The site on SecB, a protein-export chaperone from Eubacteriales, posed a problem of mixed chemistry. A strand offering backbone hydrogen bonds and charged side chains ran beside largely greasy helices, and a nanobody had to suit both. All structures here were predicted, and each effect on binding was a computational judgment of the modelled interface, with nothing measured.

Target sequence: MNINEIVKFPNQLIHVETTHVKSEKSGKLKHNEFNIEAHVEGEILDKNNGKSIITIKVSNDEYYIEITKAGEFKFEQQIEDEKEAKLFLEVQGVRILWSYVREDIYSISAKMLPHPIMIPTIDVLQTIKKAQ

Starting nanobody, numbered sequentially along the chain: QVQLVESGGGLVQAGGSLRLSCTASGRTLSNYIVAWFRQAPGKERDRVSAISYDGSSTWYHDSVKGRFTISRDNAKNTVYLQMNSLKPEDTAVYYCAAGIINSKSNENFYGYWGQGTQVTVSS

Predicted starting complex, target first:
């Protein structure tokens, strides 16, 4: 294996931005248990570009942290099937942007809670297989 | 494991109302996003509505906004879909589904599914 060469995916994440940050602390109770929920969607921008949008909220009765990341993807080949492209963008939103939000939650929680929160890494393929 | 059971489907005249219920057993729904999907004959299954685990956020398909309302009662372990001003195009099998990822287009992110309940809207 030549470690000095990489093989790129045909659809590349070319831009990431944070569009929403909201966090609040209201209690001192437990800090080790929390709920995670996420909302993911894909948008077609033009023939070769799409946007993946993920919002992740971690919360319990003591606090919440809610982050939205938007990632712009450039498609090597023109998008011909918009539904298929949106499904791809939703999967990439979870596969790639989850880690960006994971870092944000760690950083924000380190500032507001006694211990930082590390949400789990996600196995996207197994998560999808569990549904079917 | 979460086991979901839908109820409240049936036959209704256009302009009428129905309330669907989704009740869980085995585990509490209070940790999950719940969504309603529907599938008309010959069509793909689409997400109709979703509600966050604590009810603080809701989502609706554009075709049902203003007519359908999703709600939850975590003490009863139940999620509701109130369907008002029903139209023949609302005719479908309605499914409830639960998970921690609310996917707009990819139903495979929902790990738990009910068996479905038929809603028929006559003209």
């Amino acid at each position: 294996m030549n470690i000095n060469e990489i093989v790129k995916f045909p659809n590349q994440l070319i831009h990431v931005e944070t569009t929403h940050v909201k966090s609040e602390k209201s209690g001192k109770l437990k800090h080790n248990e929390f709920n995670i929920e996420a909302h993911v969607e894909g948008e077609i921008l033009d023939k070769n570009n799409g946007k993946s949008i993920i919002t992740i909220k971690v919360s319990n009765d003591e606090y919440y942290i809610e982050i939205t990341k938007a990632g712009e993807f450039k498609f090597e080949q023109q998008i011909e099937d918009e539904k298929e492209a949106k499904l791809f963008l939703e999967v990439q939103g979870v596969r790639i942007l989850w880690s960006y939000v994971r870092e944000d939650i760690y950083s924000i929680s380190a500032k507001m809670l006694p211990h930082p929160i590390m949400i789990p890494t996600i196995d996207v393929l197994q998560t999808i297989k569990k549904a079917q | 494991q979460v086991q979901l059971v839908e109820s409240g489907g049936g036959l209704v005249q256009a302009g009428g109302s129905l309330r669907l219920s989704c009740t869980a057993s085995g585990r509490t729904l209070s940790n999950y996003i719940v969504a309603w999907f529907r599938q008309a004959p010959g069509k793909e299954r689409d997400r109709v509505s979703a509600i966050s685990y604590d009810g603080s956020s809701t989502w609706y398909h554009d075709s049902v906004k203003g007519r359908f309302t999703i709600s939850r009662d975590n003490a009863k372990n139940t999620v509701y879909l109130q369907m008002n001003s029903l139209k023949p195009e609302d005719t479908a099998v309605y499914y409830c589904a639960a998970g921690i990822i609310n996917s707009k287009s990819n139903e495979n992110f929902y790990g738990y599914w009910g068996q479905g309940t038929q809603v028929t809207v006559s003209s």

The nanobody began with CDR3 paired to the target's strand at Ala38 and Val40 and reaching across to the helices, while CDR1 and CDR2 met the strand's side chains. Every substitution was made in the binder, and each variant was compared with the incumbent, the best design so far.

Asparagine 106 to serine, in CDR3, had essentially no predicted effect on binding. Asn106 had rested on the target's Leu87 and formed a backbone hydrogen bond with Glu90, whereas serine only grazed them. Binder Ser56 also lost its bond to target Lys57. These contacts apparently counted for little here, and the incumbent stayed.

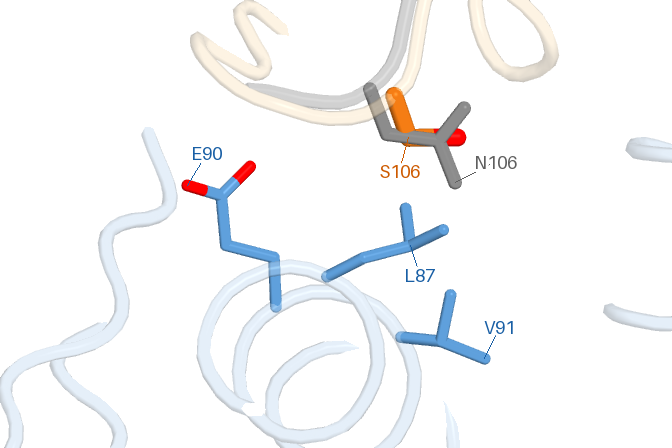
Asparagine 106 to serine near target Leu87, Glu90 and Val91, with the old side chain gray, the new one orange and target residues blue. These views use one predicted model apiece and draw its polar contacts as dashes; the discussion ignores those that don't recur across predictions.

For aspartate 54 to glycine and tryptophan 59 to leucine in CDR2, with serine 103 to aspartate and tyrosine 110 to phenylalanine in CDR3, predicted binding was sharply down. No reliable pose emerged. Asp54 had formed a salt bridge with target Lys57, Trp59 had covered His39, and Ser103 had hydrogen-bonded to Glu90, while Tyr110 merely brushed Ala131. An aspartate might repel the target's Glu90, but no substitution could be blamed individually.

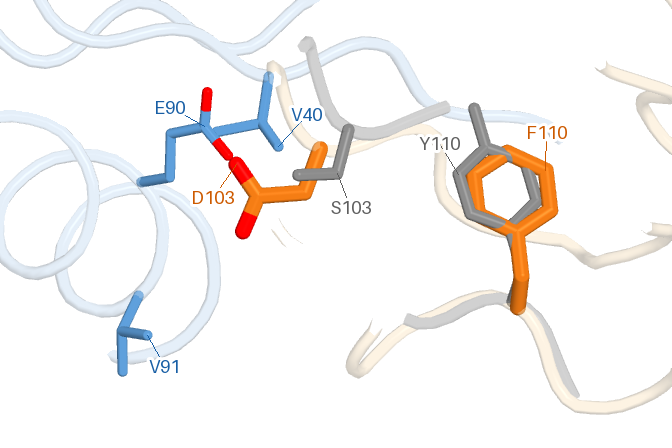
Serine 103 to aspartate and tyrosine 110 to phenylalanine, overlaid on the incumbent's pose, with target Val40, Glu90 and Val91.

Introduced together into CDR3, phenylalanine 109 to valine and glycine 111 to glutamate improved the predicted affinity, giving a new incumbent. Phe109 had nestled against the target's Val91, Val94 and Ile128; valine only skimmed Thr127. Glu111, like the glycine, stayed peripheral, near target Lys130. Binder Ser105 gained packing on target Glu90, while Asn106 lost its backbone bond there. The contacts did not explain the improvement.

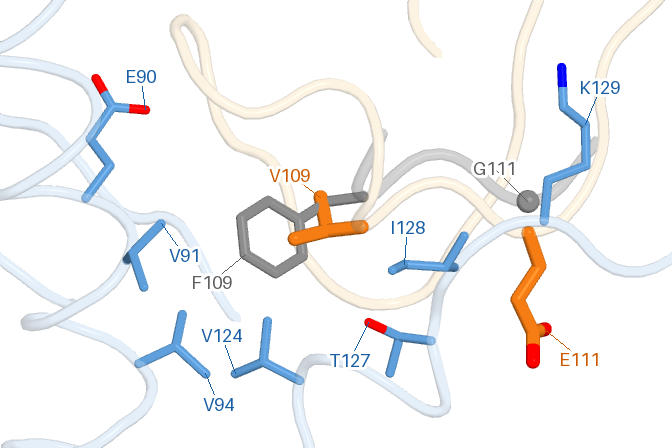
Phenylalanine 109 to valine and glycine 111 to glutamate, with target Val91, Val94, Thr127 and Ile128.

Against that incumbent, isoleucine 33 to serine, serine 56 to arginine, valine 109 to tryptophan and tyrosine 110 to asparagine were computed to be strongly negative for binding. The complex could not be placed with confidence. Only Ile33, in CDR1, had made substantial contact, against target Glu37 and His39. Losing its bulk might have hurt, though the other substitutions obscured the cause.

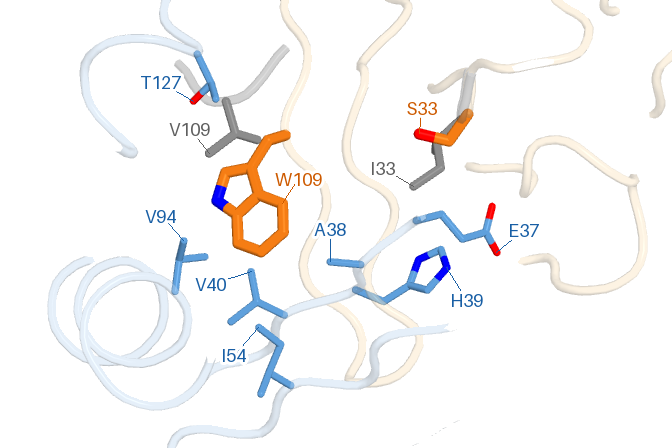
Valine 109 to tryptophan and isoleucine 33 to serine, overlaid on the incumbent's pose, with target Glu37, His39, Val94 and Thr127.

I would call asparagine 108 to tryptophan, on its own, a heavy loser for predicted binding. This CDR3 asparagine had only brushed target Thr127, and the variant had no dependable pose, so the contacts offered no explanation.

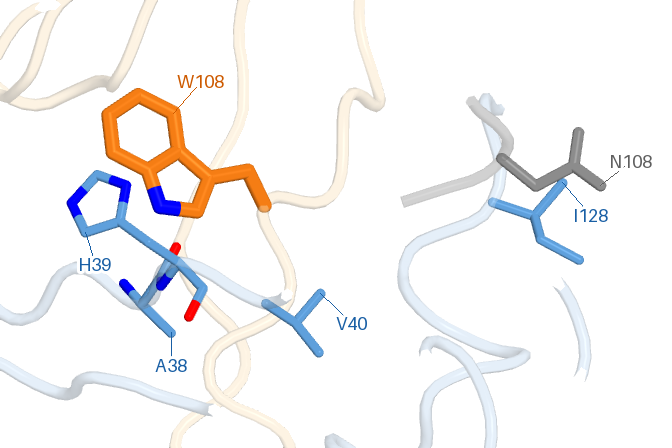
Asparagine 108 to tryptophan, overlaid on the incumbent's pose, with target Ala38, His39, Val40 and Ile128.

Tyrosine 53 to valine, in CDR2, improved predicted binding and was carried forward. Tyr53 had lain against the target's Asn35 and Glu37 and hydrogen-bonded to Ser59. Valine kept only the packing and backbone bond at Glu37, while binder Ile101 gained contact with target Val40. The ring was apparently dispensable, and a compact side chain may have let the loops settle better.

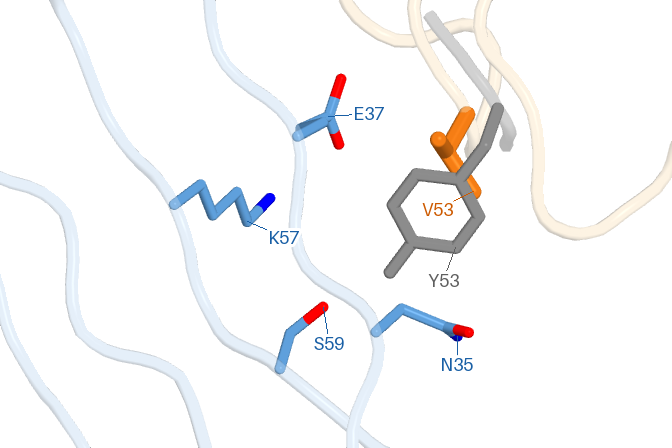
Tyrosine 53 to valine beside target Asn35, Glu37, Lys57 and Ser59.

The call for asparagine 31 to tyrosine with serine 103 to proline was that predicted binding fell steeply. No convincing pose remained. Asn31, in CDR1, had touched target Asn35, and Ser103 had bonded to target Glu90. Proline lacks a hydroxyl and constrains the backbone, but the bulky tyrosine could also have been responsible.

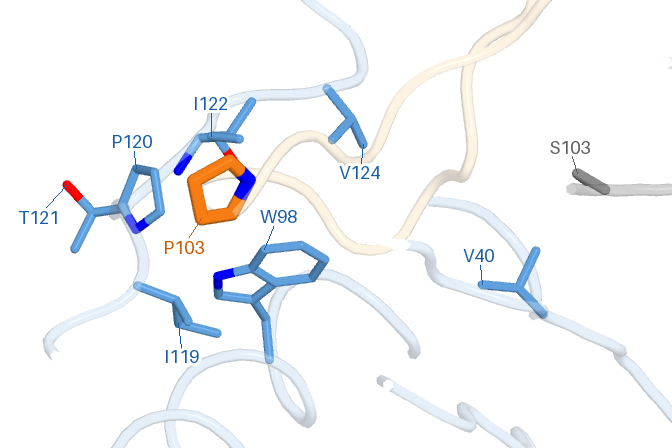
Serine 103 to proline, overlaid on the incumbent's pose, with target Val40, Trp98 and Val124.

Placed in CDR3, asparagine 102 to tyrosine severely compromised the modelled affinity and left the pose uncertain. Asn102 had paired its backbone with the target's Ala38 and Val40 while packing on and hydrogen-bonding to His39. A small polar side chain probably suited this close approach, where a larger one could disturb the strand pairing.

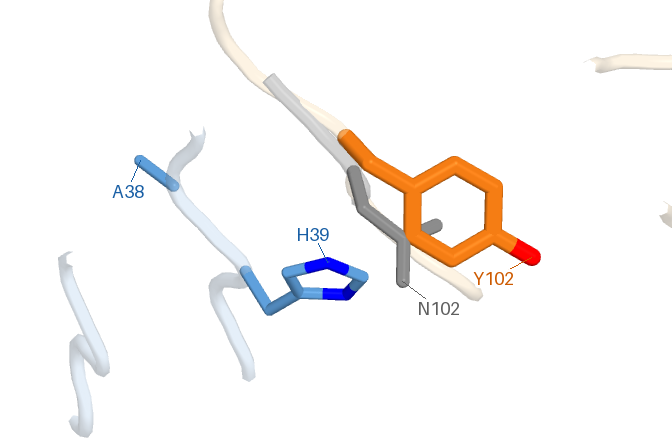
Asparagine 102 to tyrosine beside target Ala38 and His39.

Relative to the incumbent, serine 103 to leucine with asparagine 106 to leucine was computed to be very unfavorable for binding. Again the pose was unresolved. Asn106 had lain against target Leu87 and Val91, plausible neighbors for leucine, but Leu103 could not reproduce serine's side-chain bond to target Glu90. That loss was a possible cause, though it was not isolated.

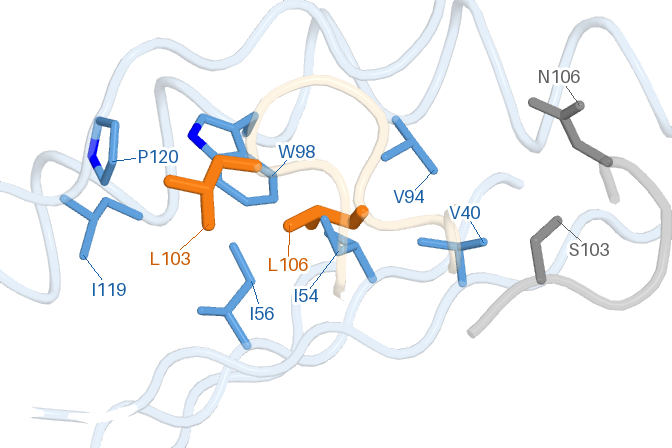
Serine 103 to leucine and asparagine 106 to leucine, overlaid on the incumbent's pose, with target Val40, Val94 and Trp98.

I would rate tryptophan 59 to asparagine a major loser for predicted binding. Trp59 had packed against the target's His39, and without it no trustworthy pose was found. The broad indole likely supplied a surface that a small side chain could not, consistent with the earlier variant carrying leucine here.

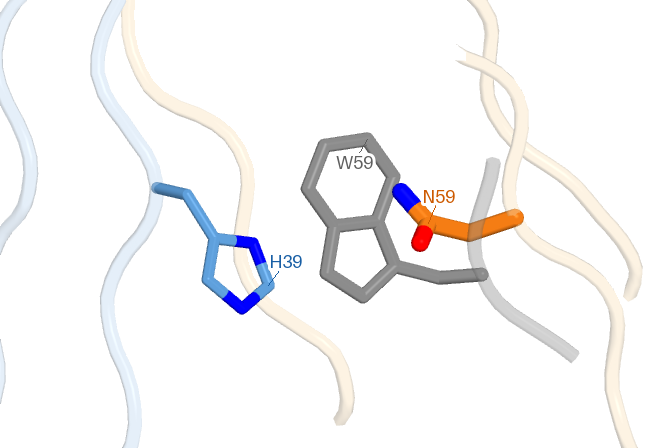
Tryptophan 59 to asparagine beside target His39.

Serine 103 to threonine with asparagine 108 to aspartate weakened predicted binding. Thr103 pressed against target Val40 and Glu90 but lacked serine's hydrogen bond. Asp108 lay on target Ile128, as the asparagine had in this comparison, putting a charge against a greasy surface. Binder Asn106 regained its backbone bond to target Glu90, but Ile101, Ser105 and Asn106 each lost packing. Either substitution could have been costly.

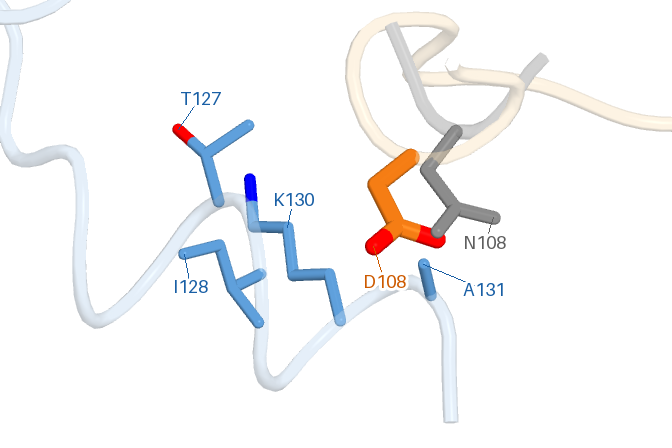
Asparagine 108 to aspartate near target Thr127, Ile128, Lys130 and Ala131.

For lysine 104 to proline, in CDR3, predicted binding was up, and this variant became the incumbent. Lysine's backbone bond to target Glu90 gave way to proline packing against it. Binder Ile100 gained target Ile36, and Ile101 traded Val40 for Trp98, although Asp54 lost its salt bridge and Ser105 its packing on Glu90. Proline may have stiffened the loop in a shape that suited these hydrophobic neighbors.

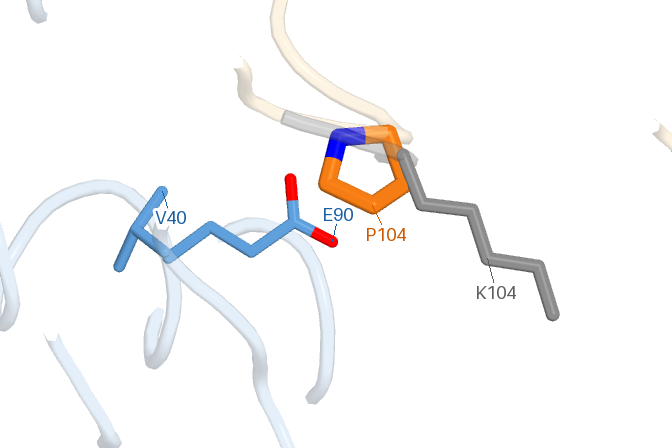
Lysine 104 to proline beside target Val40 and Glu90.

Combined, serine 52 to asparagine, valine 53 to histidine, asparagine 102 to leucine and asparagine 108 to leucine greatly reduced the expected affinity. No pose was credible. Ser52 and Asn108 had been marginal, whereas Val53 had held target Glu37 and Asn102 had anchored the strand pairing. Leucine, like tyrosine, lacked asparagine's amide for bonding to target His39, a plausible but unproven cause.

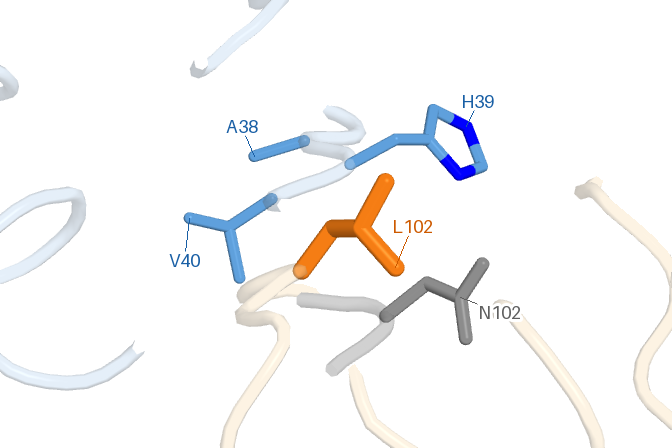
Asparagine 102 to leucine, overlaid on the incumbent's pose, with target Ala38, His39 and Val40.

Compared with the incumbent, serine 57 to arginine with asparagine 108 to tryptophan was computed to be highly detrimental to binding. Position 57, in CDR2, had no stable target contact before or after. Asn108 had grazed target Gln126, and tryptophan found no lasting partner. The pose shifted, and binder Ile33 lost its packing on target His39.

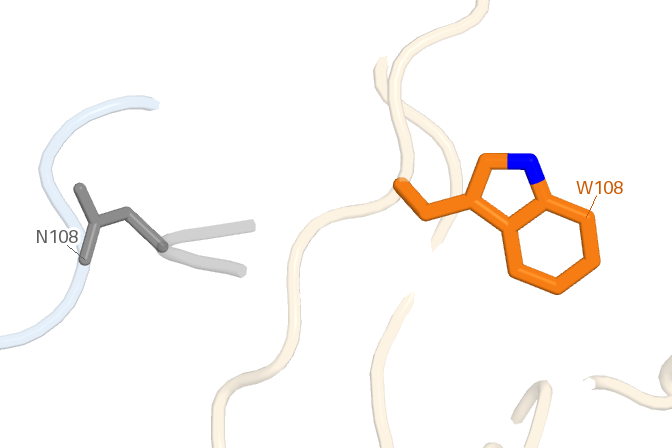
Asparagine 108 to tryptophan, with the old binder overlaid on the new pose and no target residue near enough to draw.

I would call leucine 29 to isoleucine, serine 57 to arginine, asparagine 108 to tryptophan and valine 109 to tryptophan a winner for predicted binding, and they were kept. Positions 108 and 109 had scarcely reached the helices. Now Trp108 covered the target's Leu87, Val91, Ile128 and Ala131, and Trp109 covered Val91, Val94, Val124 and Thr127. Binder Asn31 gained a hydrogen bond to target Asn35, Ser103 met Val40, and Asp54 recovered its salt bridge. Only Ile29 and Trp109 separated this variant from the previous one. Since Ile29, like Arg57, made no steady contact, the tryptophans probably worked as a pair on the greasy surface, though an indirect contribution from Ile29 remained possible.

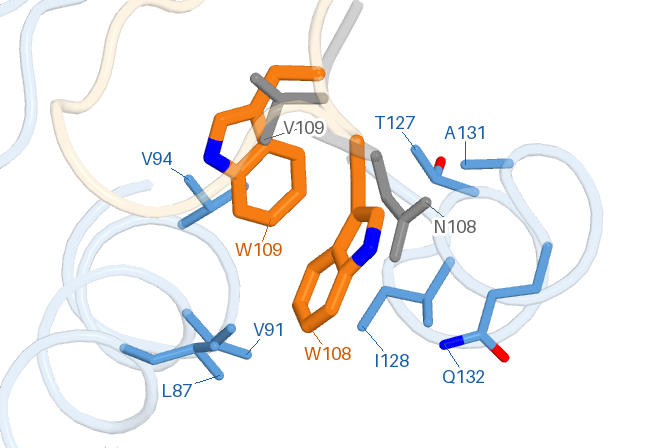
Asparagine 108 to tryptophan and valine 109 to tryptophan, with target Leu87, Val91, Val94, Thr127, Ile128 and Ala131.

This was the best design overall, with a confidently modelled interface and far better predicted binding than the start. It carried Ile29, Val53, Arg57, Pro104, Trp108, Trp109 and Glu111.

Final sequence: QVQLVESGGGLVQAGGSLRLSCTASGRTISNYIVAWFRQAPGKERDRVSAISVDGSRTWYHDSVKGRFTISRDNAKNTVYLQMNSLKPEDTAVYYCAAGIINSPSNEWWYEYWGQGTQVTVSS

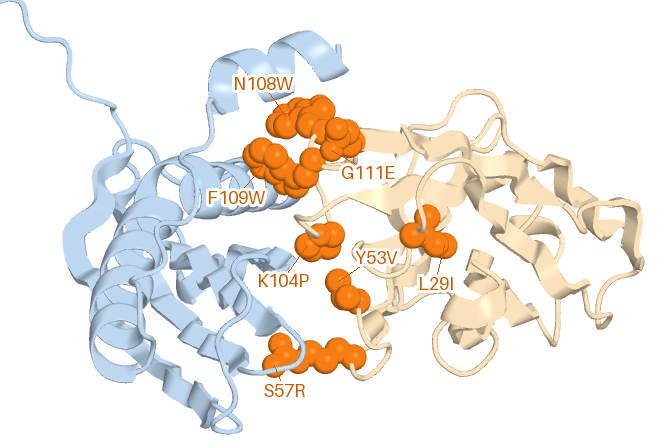
The whole final complex, with the target pale blue, the binder pale orange and side chains differing from the start as orange spheres.

Along the target's strand, the predictions favored CDR3 backbone pairing with Ala38 and Val40, a small polar asparagine at binder position 102, and a broad tryptophan at 59 against His39. Compact valine at 53 sufficed beside target Glu37. Around target Glu90, they favored a hydrogen-bonding serine at binder position 103 and a rigid proline at 104. The hydrophobic helices were best served by Ile101 and by tryptophans at 108 and 109 together.

The predictions disfavored a bulky side chain at 102 and a small one at 59. Every variant that replaced Ser103 also fared worse, though always with other substitutions present. Tryptophan at either 108 or 109 did poorly in each variant lacking the other, so large aromatics there were best judged together with their neighbors.